Target, inorganic pyrophosphatase: MNLLKDISCGKNPPEEINVVVEIPKGSNNKYEIDEGIGAIFLDRTLYGPQTFPFEYGFMPQTKSEDGDPLDIVLLASRPTFPGCVVKSRPVGMIYMEDEAGIDNKIIAVPIEKIDPRFKEIQNVEDLPEHQKKEFQNFFETYKLLEPNKFVKITGWDTADKAKEIIKRSVEKYKNK

Starting antibody Fv: VH: EVKLLESGPGLVQPSQTLSLTCTVSGFPVKGYWESWVRQPPGKGLEWIAAILSNGNTLYNSALKSRLSINRDTSKSQVFLKMNSLQTEDTAIYFCTRLGRRFSRYYWGPGTMVTVSS VL: DIQMTQSPPSLSASLGDKVTITCQASQDIRRRLAWYQQKPGKAPRQLIRYVSRLYLGTPSRFSGSGSGRDFSFSISNVASEDIASYYCLQYYDGYTFGAGTKLEIK

Structure prediction before any mutation:
Amino acid sequence: MNLLKDISCGKNPPEEINVVVEIPKGSNNKYEIDEGIGAIFLDRTLYGPQTFPFEYGFMPQTKSEDGDPLDIVLLASRPTFPGCVVKSRPVGMIYMEDEAGIDNKIIAVPIEKIDPRFKEIQNVEDLPEHQKKEFQNFFETYKLLEPNKFVKITGWDTADKAKEIIKRSVEKYKNK
Amino acid sequence: EVKLLESGPGLVQPSQTLSLTCTVSGFPVKGYWESWVRQPPGKGLEWIAAILSNGNTLYNSALKSRLSINRDTSKSQVFLKMNSLQTEDTAIYFCTRLGRRFSRYYWGPGTMVTVSS
Amino acid sequence: DIQMTQSPPSLSASLGDKVTITCQASQDIRRRLAWYQQKPGKAPRQLIRYVSRLYLGTPSRFSGSGSGRDFSFSISNVASEDIASYYCLQYYDGYTFGAGTKLEIK
């Protein structure tokens, strides 16, 4: 099983997408998909005490502007596990940059059948303000103990923008 | 396709200032990491300087007092300036961009700089 | 700056041999080490990052190991296309290349 190639991008992108979880909520381990093998490896244990406040992973069979799959922040009631595939829908965007450049994220929630607790979250403005602050704090601090590493959140955007980006990234993957 | 192309003077005299330009096409310069690496003839690679996505700069400490790196995002160019050239600064100078995850690293073909009186 | 001591400076190998190149850092760099290949007249090409993780297109006969201060790079079943110079690069704090190892086929 190659998690990058053998899992479709979803039933009905951009409305329903598959998210492959790399890093489950609560983890201090940073897991990462290996491009060649298509399996998830431990990249590192974080240098600080932070834990991921969300599920983190990618949308398979997508290609962003830098050639990588789309990065997904997936909200979850309970942690999953590395390699878990969750049927999801996009609700927004996080704009950010790090030391290597622009590194934006799609925000997604599980579809209602998977977890009905998220049905009232349809757009970025439906996220609690403190939750957005928590996500921003996590991203901006989790690699501060690494030399010359940083993250800066530059903004947030709507579900419609997320869907637009997903459509382009699915098309770009097919046209490779 | 991302491409990096170095340009520079070729031959310079000792004590002069080297000015090199890296022209980037196929990808924006703003918000991305770019580096300079040099290689004296028959010798190994030496990292010189970088400009980070936010505009902050890093320098090889042994060369720092003679270096500056800047960029012009409107022209998609990165510049390296090295003062007080010596014959030991003779090298091929490469512009490079390091990728993230499985993103590609991009290297220019290099430009030869000879420091000779 | 972090110093990288790479050895040997040159290697001569027969086709099919296994060769090993080492790098030692002047301080703990965790696993922030890459290996580069440079063929004559060409720009360098990255083969390995994070000590042991191959980039796509790197043959599986290349491998890396180590952590902290001591690192190794190996080529099993050396082929004629492996004639090149090889460099380690630390990217933990700033960037430092090793001095390089020239591989020749005898």

Binder residues are marked HC (heavy chain) or LC (light chain), unmarked residues belong to the target, and numbering is sequential along each chain. The site is largely acidic, spanning E22, E32 to G36, E65 to D71 and E97 to D103, with F41 to Y47 and L145 to F150 adding aromatic and basic groups. All structures and outcomes here are computed, not measured.

## Step 1: HC 100, 102; LC 50, 93

Mutating HC R to V at position 100, HC F to W at 102, LC Y to N at 50 and LC D to E at 93 is predicted to destabilize the complex severely. No reliable binding mode emerges. Losing the HC R100 salt bridges to D66, D98 and D103 is a plausible cause, though no mutation is isolated.

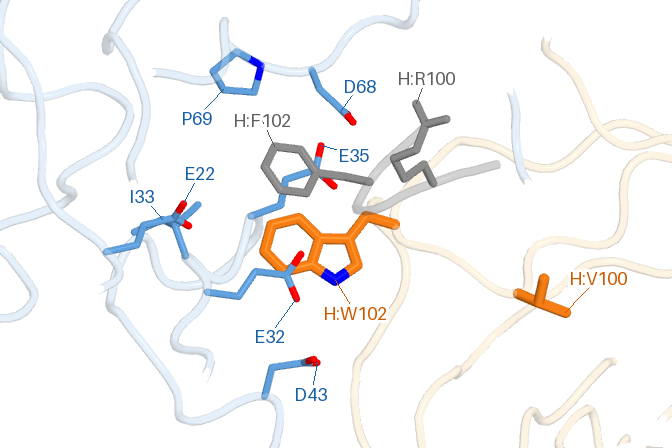
HC V100 and W102 overlaid on the earlier pose near E32, I33 and E35, with old side chains gray, new ones orange and target residues blue. Here and below, any dashes link polar atoms that lie close in one sampled model; the text follows the consensus of the predictions, so the two can differ.

## Step 2: HC 31, 33

Together, HC G to N at position 31 and HC W to A at 33 are predicted to improve binding, and both are kept. In CDR-H1, HC N31 retains the backbone hydrogen bond to I102 and adds packing against it, while HC A33 gives up most contact with E99 and A100. A smaller side chain may let this target loop sit closer.

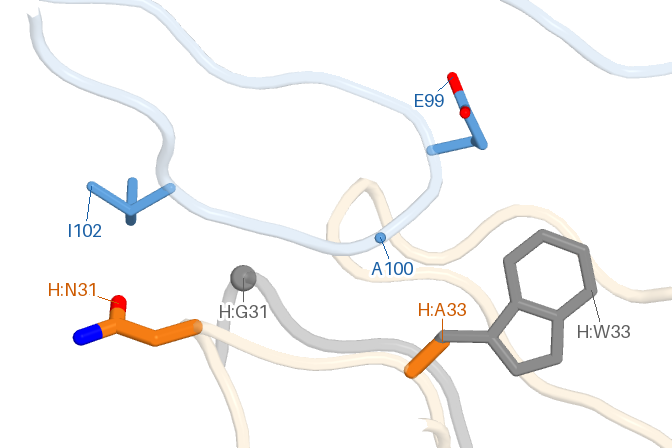
HC N31 and A33 with E99, A100 and I102.

## Step 3: HC 100; LC 32

A variant with HC R to T at position 100 and LC R to I at 32 scores below the best design so far. Neither new residue holds a contact, and the pose shifts. The arginines' salt bridges, to D98 and D103 and to E146 respectively, disappear, probably outweighing any relief of repulsion between LC R32 and R44 or K149.

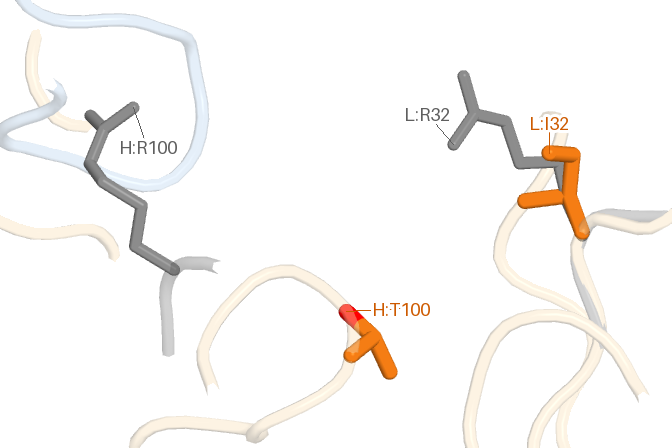
HC T100 and LC I32, with the old binder overlaid on the new pose and no target residue close enough to draw.

## Step 4: HC 52, 103

Changing HC L to A at position 52 and HC S to L at 103 is expected to reduce affinity. HC 52 is marginal to the interface either way. HC S103 in CDR-H3 hydrogen-bonds to the D66 backbone, which the leucine side chain cannot do, and this may explain the decline.

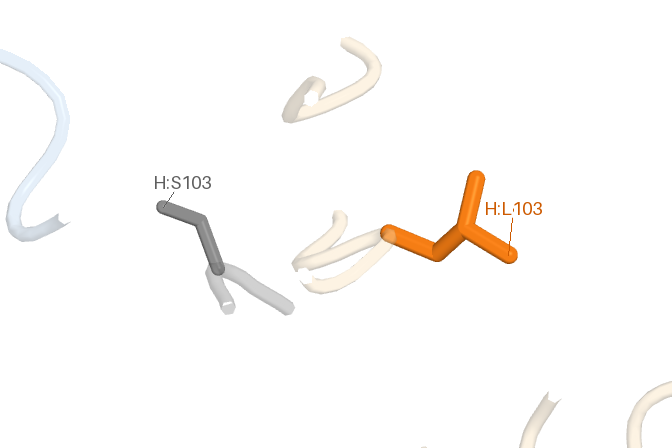
HC L103, with the old binder overlaid on the new pose and no target residue within drawing range.

## Step 5: LC 32, 92

With LC R to E at position 32 and LC Y to W at 92, the design is expected to be a stronger binder and is carried forward. The charge reversal in CDR-L1 turns repulsion from K149 into a salt bridge, although E146 now presents a like charge. In CDR-L3, the larger ring of LC W92 covers E146 as well as Y47 and P147. Either could contribute.

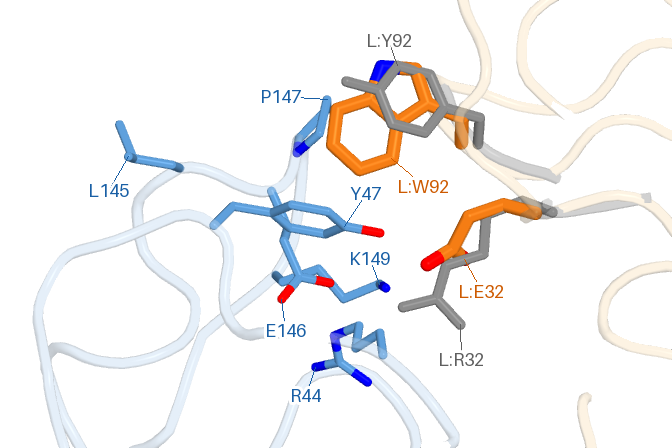
LC E32 and W92 among R44, Y47, E146, P147 and K149.

## Step 6: HC 99; LC 30

The pairing of HC G to K at position 99 and LC R to Y at 30 is predicted to stabilize the complex, and both are retained. Where glycine made no lasting contact, HC K99 lies against D68, bringing positive charge to an acidic loop. LC Y30 rests against Y47 as the arginine did, possibly with a better aromatic fit.

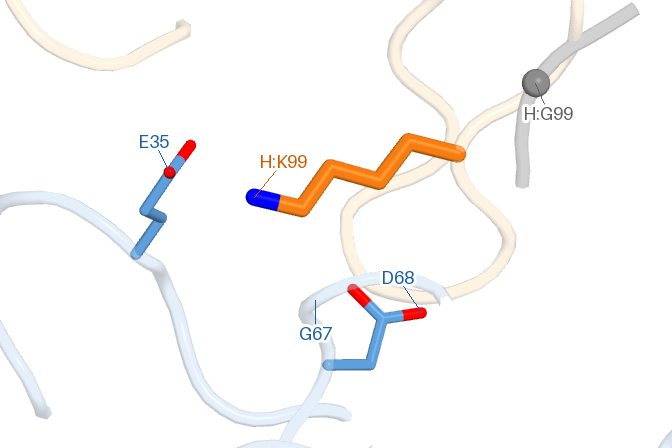
HC K99 with E35, G67 and D68.

## Step 7: HC 102; LC 94

Introducing HC F to Y at position 102 and LC G to L at 94 is predicted to impair binding. The CDR-H3 ring trades L4, I33 and E35 for E32 alone, and HC R100 loses its bonds to D98 and G101, suggesting a less well seated loop. LC 94 only grazes N148, before and after.

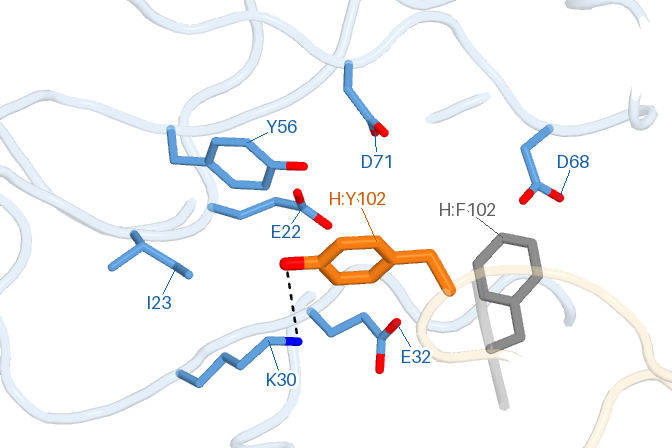
HC Y102 with E22, K30, E32, D68 and D71.

## Step 8: HC 102, 105; LC 55, 94

Combining HC F to Y at position 102, HC Y to R at 105, LC Y to Q at 55 and LC G to L at 94 is expected to enhance affinity, and all four are kept. HC Y102 now lies along E32, I33 and E35 and hydrogen-bonds to the I33 and E35 backbone, which the phenylalanine side chain cannot do. Only HC R105 and LC Q55 distinguish this variant from step 7. Neither has a lasting target contact, so they may act indirectly, through loop positioning or overall charge.

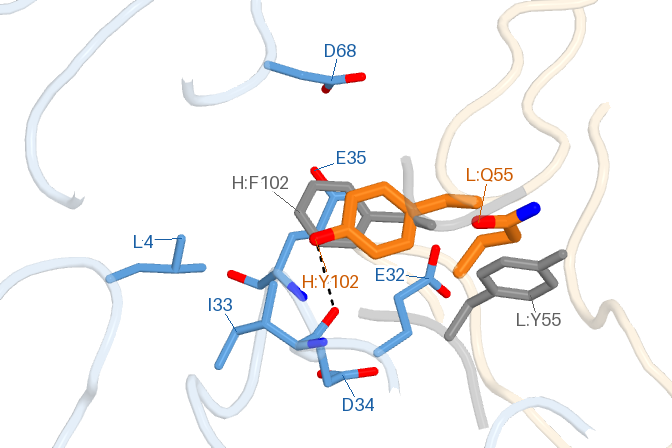
HC Y102 and LC Q55 with L4, E32, I33 and E35.

## Step 9: HC 53; LC 53

A weaker binder is expected from HC S to A at position 53 with LC R to I at 53. In CDR-H2, alanine lacks the hydroxyl that bonded to the D98 and E99 backbone. In CDR-L2, isoleucine forfeits salt bridges to D34 and D43 and most contact with F41. HC Y102 also loses its hydrogen bonds, so the cost may be shared.

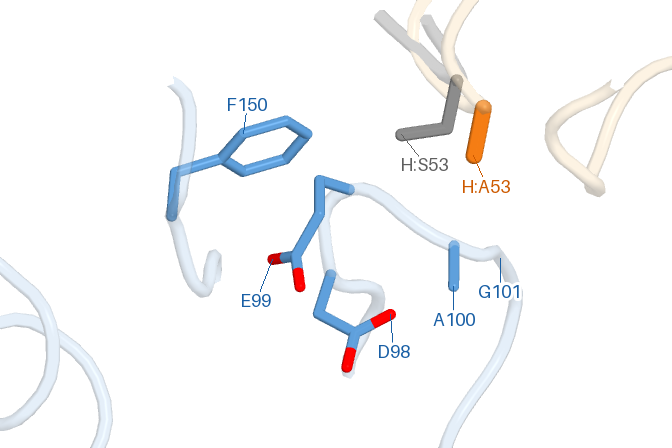
HC A53 beside D98, E99, A100 and G101.

## Step 10: HC 34; LC 53

Mutating HC E to V at position 34 and LC R to I at 53 leaves predicted binding about unchanged, and neither is adopted here. The LC R53 salt bridges vanish again, but HC R97 gains one to D66. HC 34 has no lasting target contact in either form, yet removing its negative charge may free nearby basic residues and offset the loss.

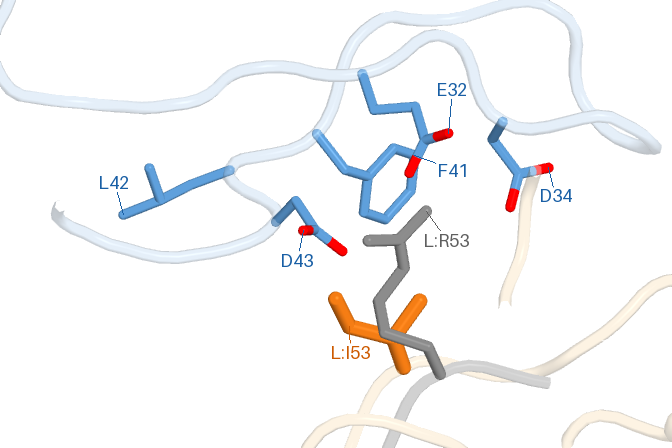
LC I53 with D34, F41, L42 and D43.

## Step 11: HC 34; LC 91

The design carrying HC E to V at position 34 and LC Y to D at 91 scores above the best design so far and replaces it. LC D91 only brushes K149, where tyrosine had no lasting contact. The HC R97 salt bridge to D66 recurs, suggesting a link to HC V34, and HC K99 settles against D66 too. This time LC R53 is still present.

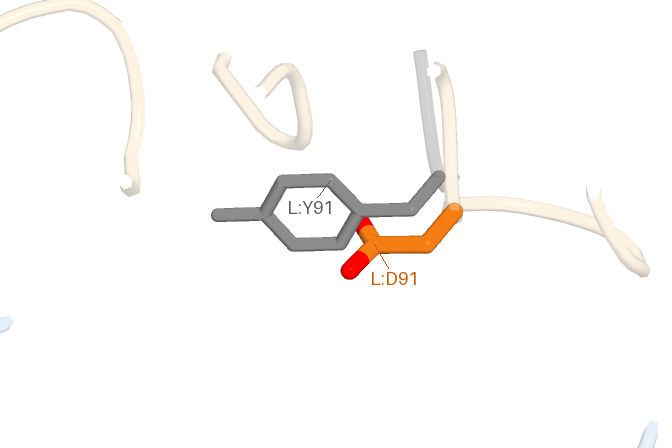
LC D91, with no target residue near enough to be drawn.

## Step 12: HC 32, 102

Changing HC Y to L at position 32 and HC Y to Q at 102 is predicted to impair binding greatly. HC L32 cannot keep the hydrogen bond to E65, and HC Q102 loses the packing along E32, I33 and E35. Salt bridges from HC R97 and HC R100 to D66 and D98 also break, suggesting that one or both rings help seat CDR-H3.

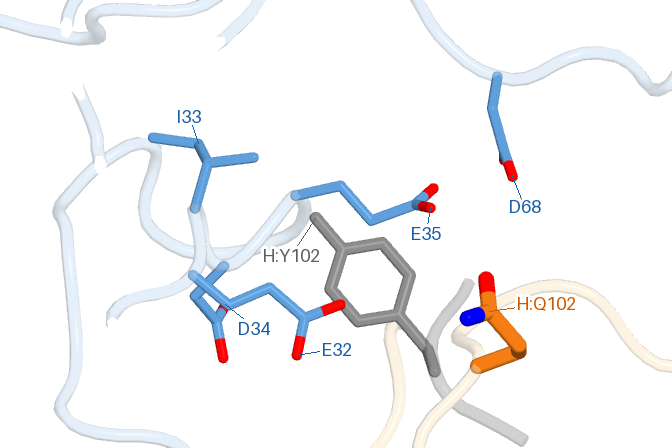
HC Q102 with E32, I33, D34 and E35.

## Step 13: HC 100; LC 95

Affinity is expected to fall sharply with HC R to W at position 100 and LC Y to D at 95. Tryptophan reaches E99, A100 and K149 but abandons the salt bridges to D98 and D103 and the backbone bonds to G101 and I102. Bulk appears a poor substitute for charge here. LC 95 stays off the target, though an indirect effect is possible.

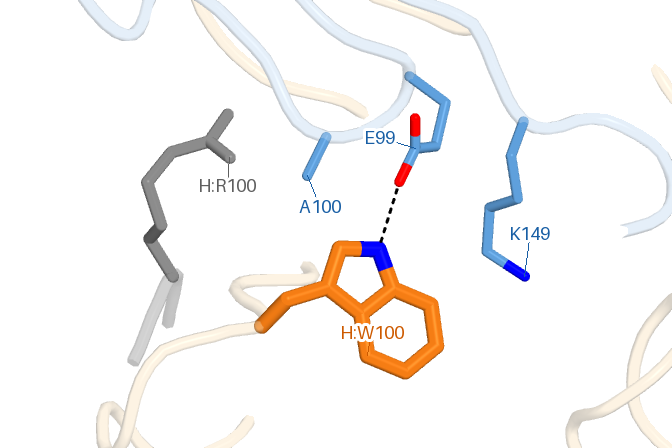
HC W100 near E99, A100 and K149, with the old binder overlaid on the new pose.

## Step 14: HC 52; LC 56

Together, HC L to I at position 52 and LC L to T at 56 score far below the best design so far. HC I52 gains packing against E99 and F150, LC T56 loses most contact with E35, and a salt bridge between LC E32 and R44 disappears. These modest changes do not explain so large a drop.

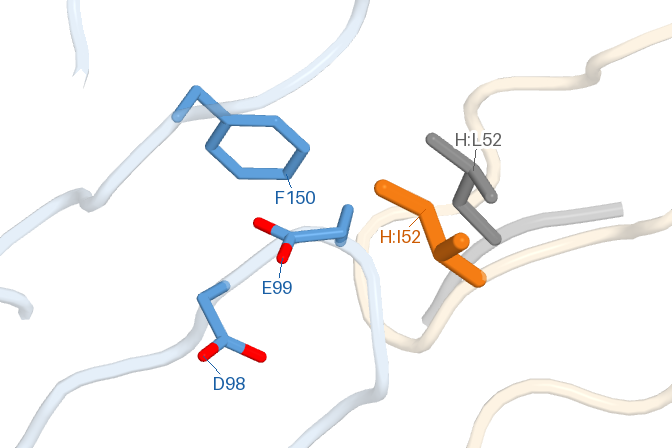
HC I52 with D98, E99 and F150.

## Step 15: HC 100, 104; LC 30, 93

The combination of HC R to E at position 100, HC R to K at 104, LC Y to F at 30 and LC D to R at 93 is predicted to destabilize the complex strongly. HC E100 loses the arginine's bonds and is probably repelled by the surrounding acids. The pose shifts, HC K104 misses the E35 salt bridge, LC F30 withdraws from Y47, and LC R93 lacks the hydrogen bond to N148.

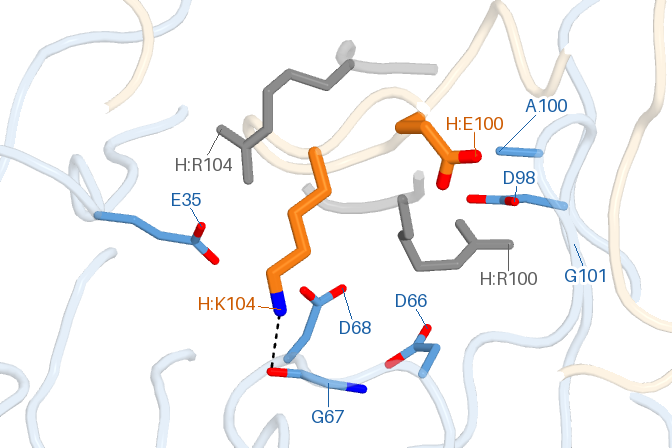
HC E100 and K104 with E35, D66, D98 and A100.

## Final design

The best design overall comes from step 11 and accumulates the mutations of steps 2, 5, 6, 8 and 11. It is expected to be a much stronger binder than the start, and its interface is modelled with confidence.

Final sequence: VH: EVKLLESGPGLVQPSQTLSLTCTVSGFPVKNYAVSWVRQPPGKGLEWIAAILSNGNTLYNSALKSRLSINRDTSKSQVFLKMNSLQTEDTAIYFCTRLKRRYSRRYWGPGTMVTVSS VL: DIQMTQSPPSLSASLGDKVTITCQASQDIYRELAWYQQKPGKAPRQLIRYVSRLQLGTPSRFSGSGSGRDFSFSISNVASEDIASYYCLQDWDLYTFGAGTKLEIK

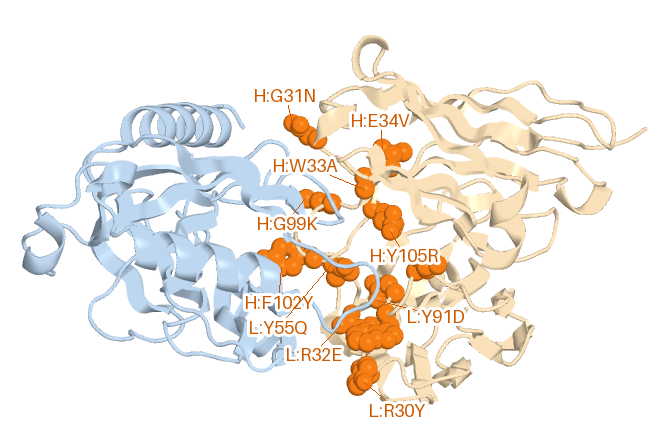
The final complex, with the target pale blue, the binder pale orange and side chains that differ from the start as orange spheres.

## What the target wants

The predictions favor a basic CDR-H3 against the acidic surface: HC R100 for D98 and D103, HC R101 for E22, E32 and D71, HC R97 and HC K99 for D66, and HC R104 for E35. LC R53 similarly serves D34 and D43. An aromatic ring suits HC 102 along E32 to E35, although the merit of tyrosine depends on other positions. Near R44, Y47 and E146 to K149, the favored set is acidic LC E32 and LC D93 with aromatic LC Y30 and LC W92. CDR-H1 fares well with HC N31 against I102, HC Y32 bonded to E65, a small HC A33 and an uncharged HC V34.

The predictions most consistently disfavor replacing HC R100, since variants with V, T, W or E there all score lower. They also argue against removing the rings at HC 32 and HC 102 or the hydroxyls at HC 53 and HC 103, and against altering HC L52 or LC L56. These mutations always come in combination, so their individual costs remain uncertain.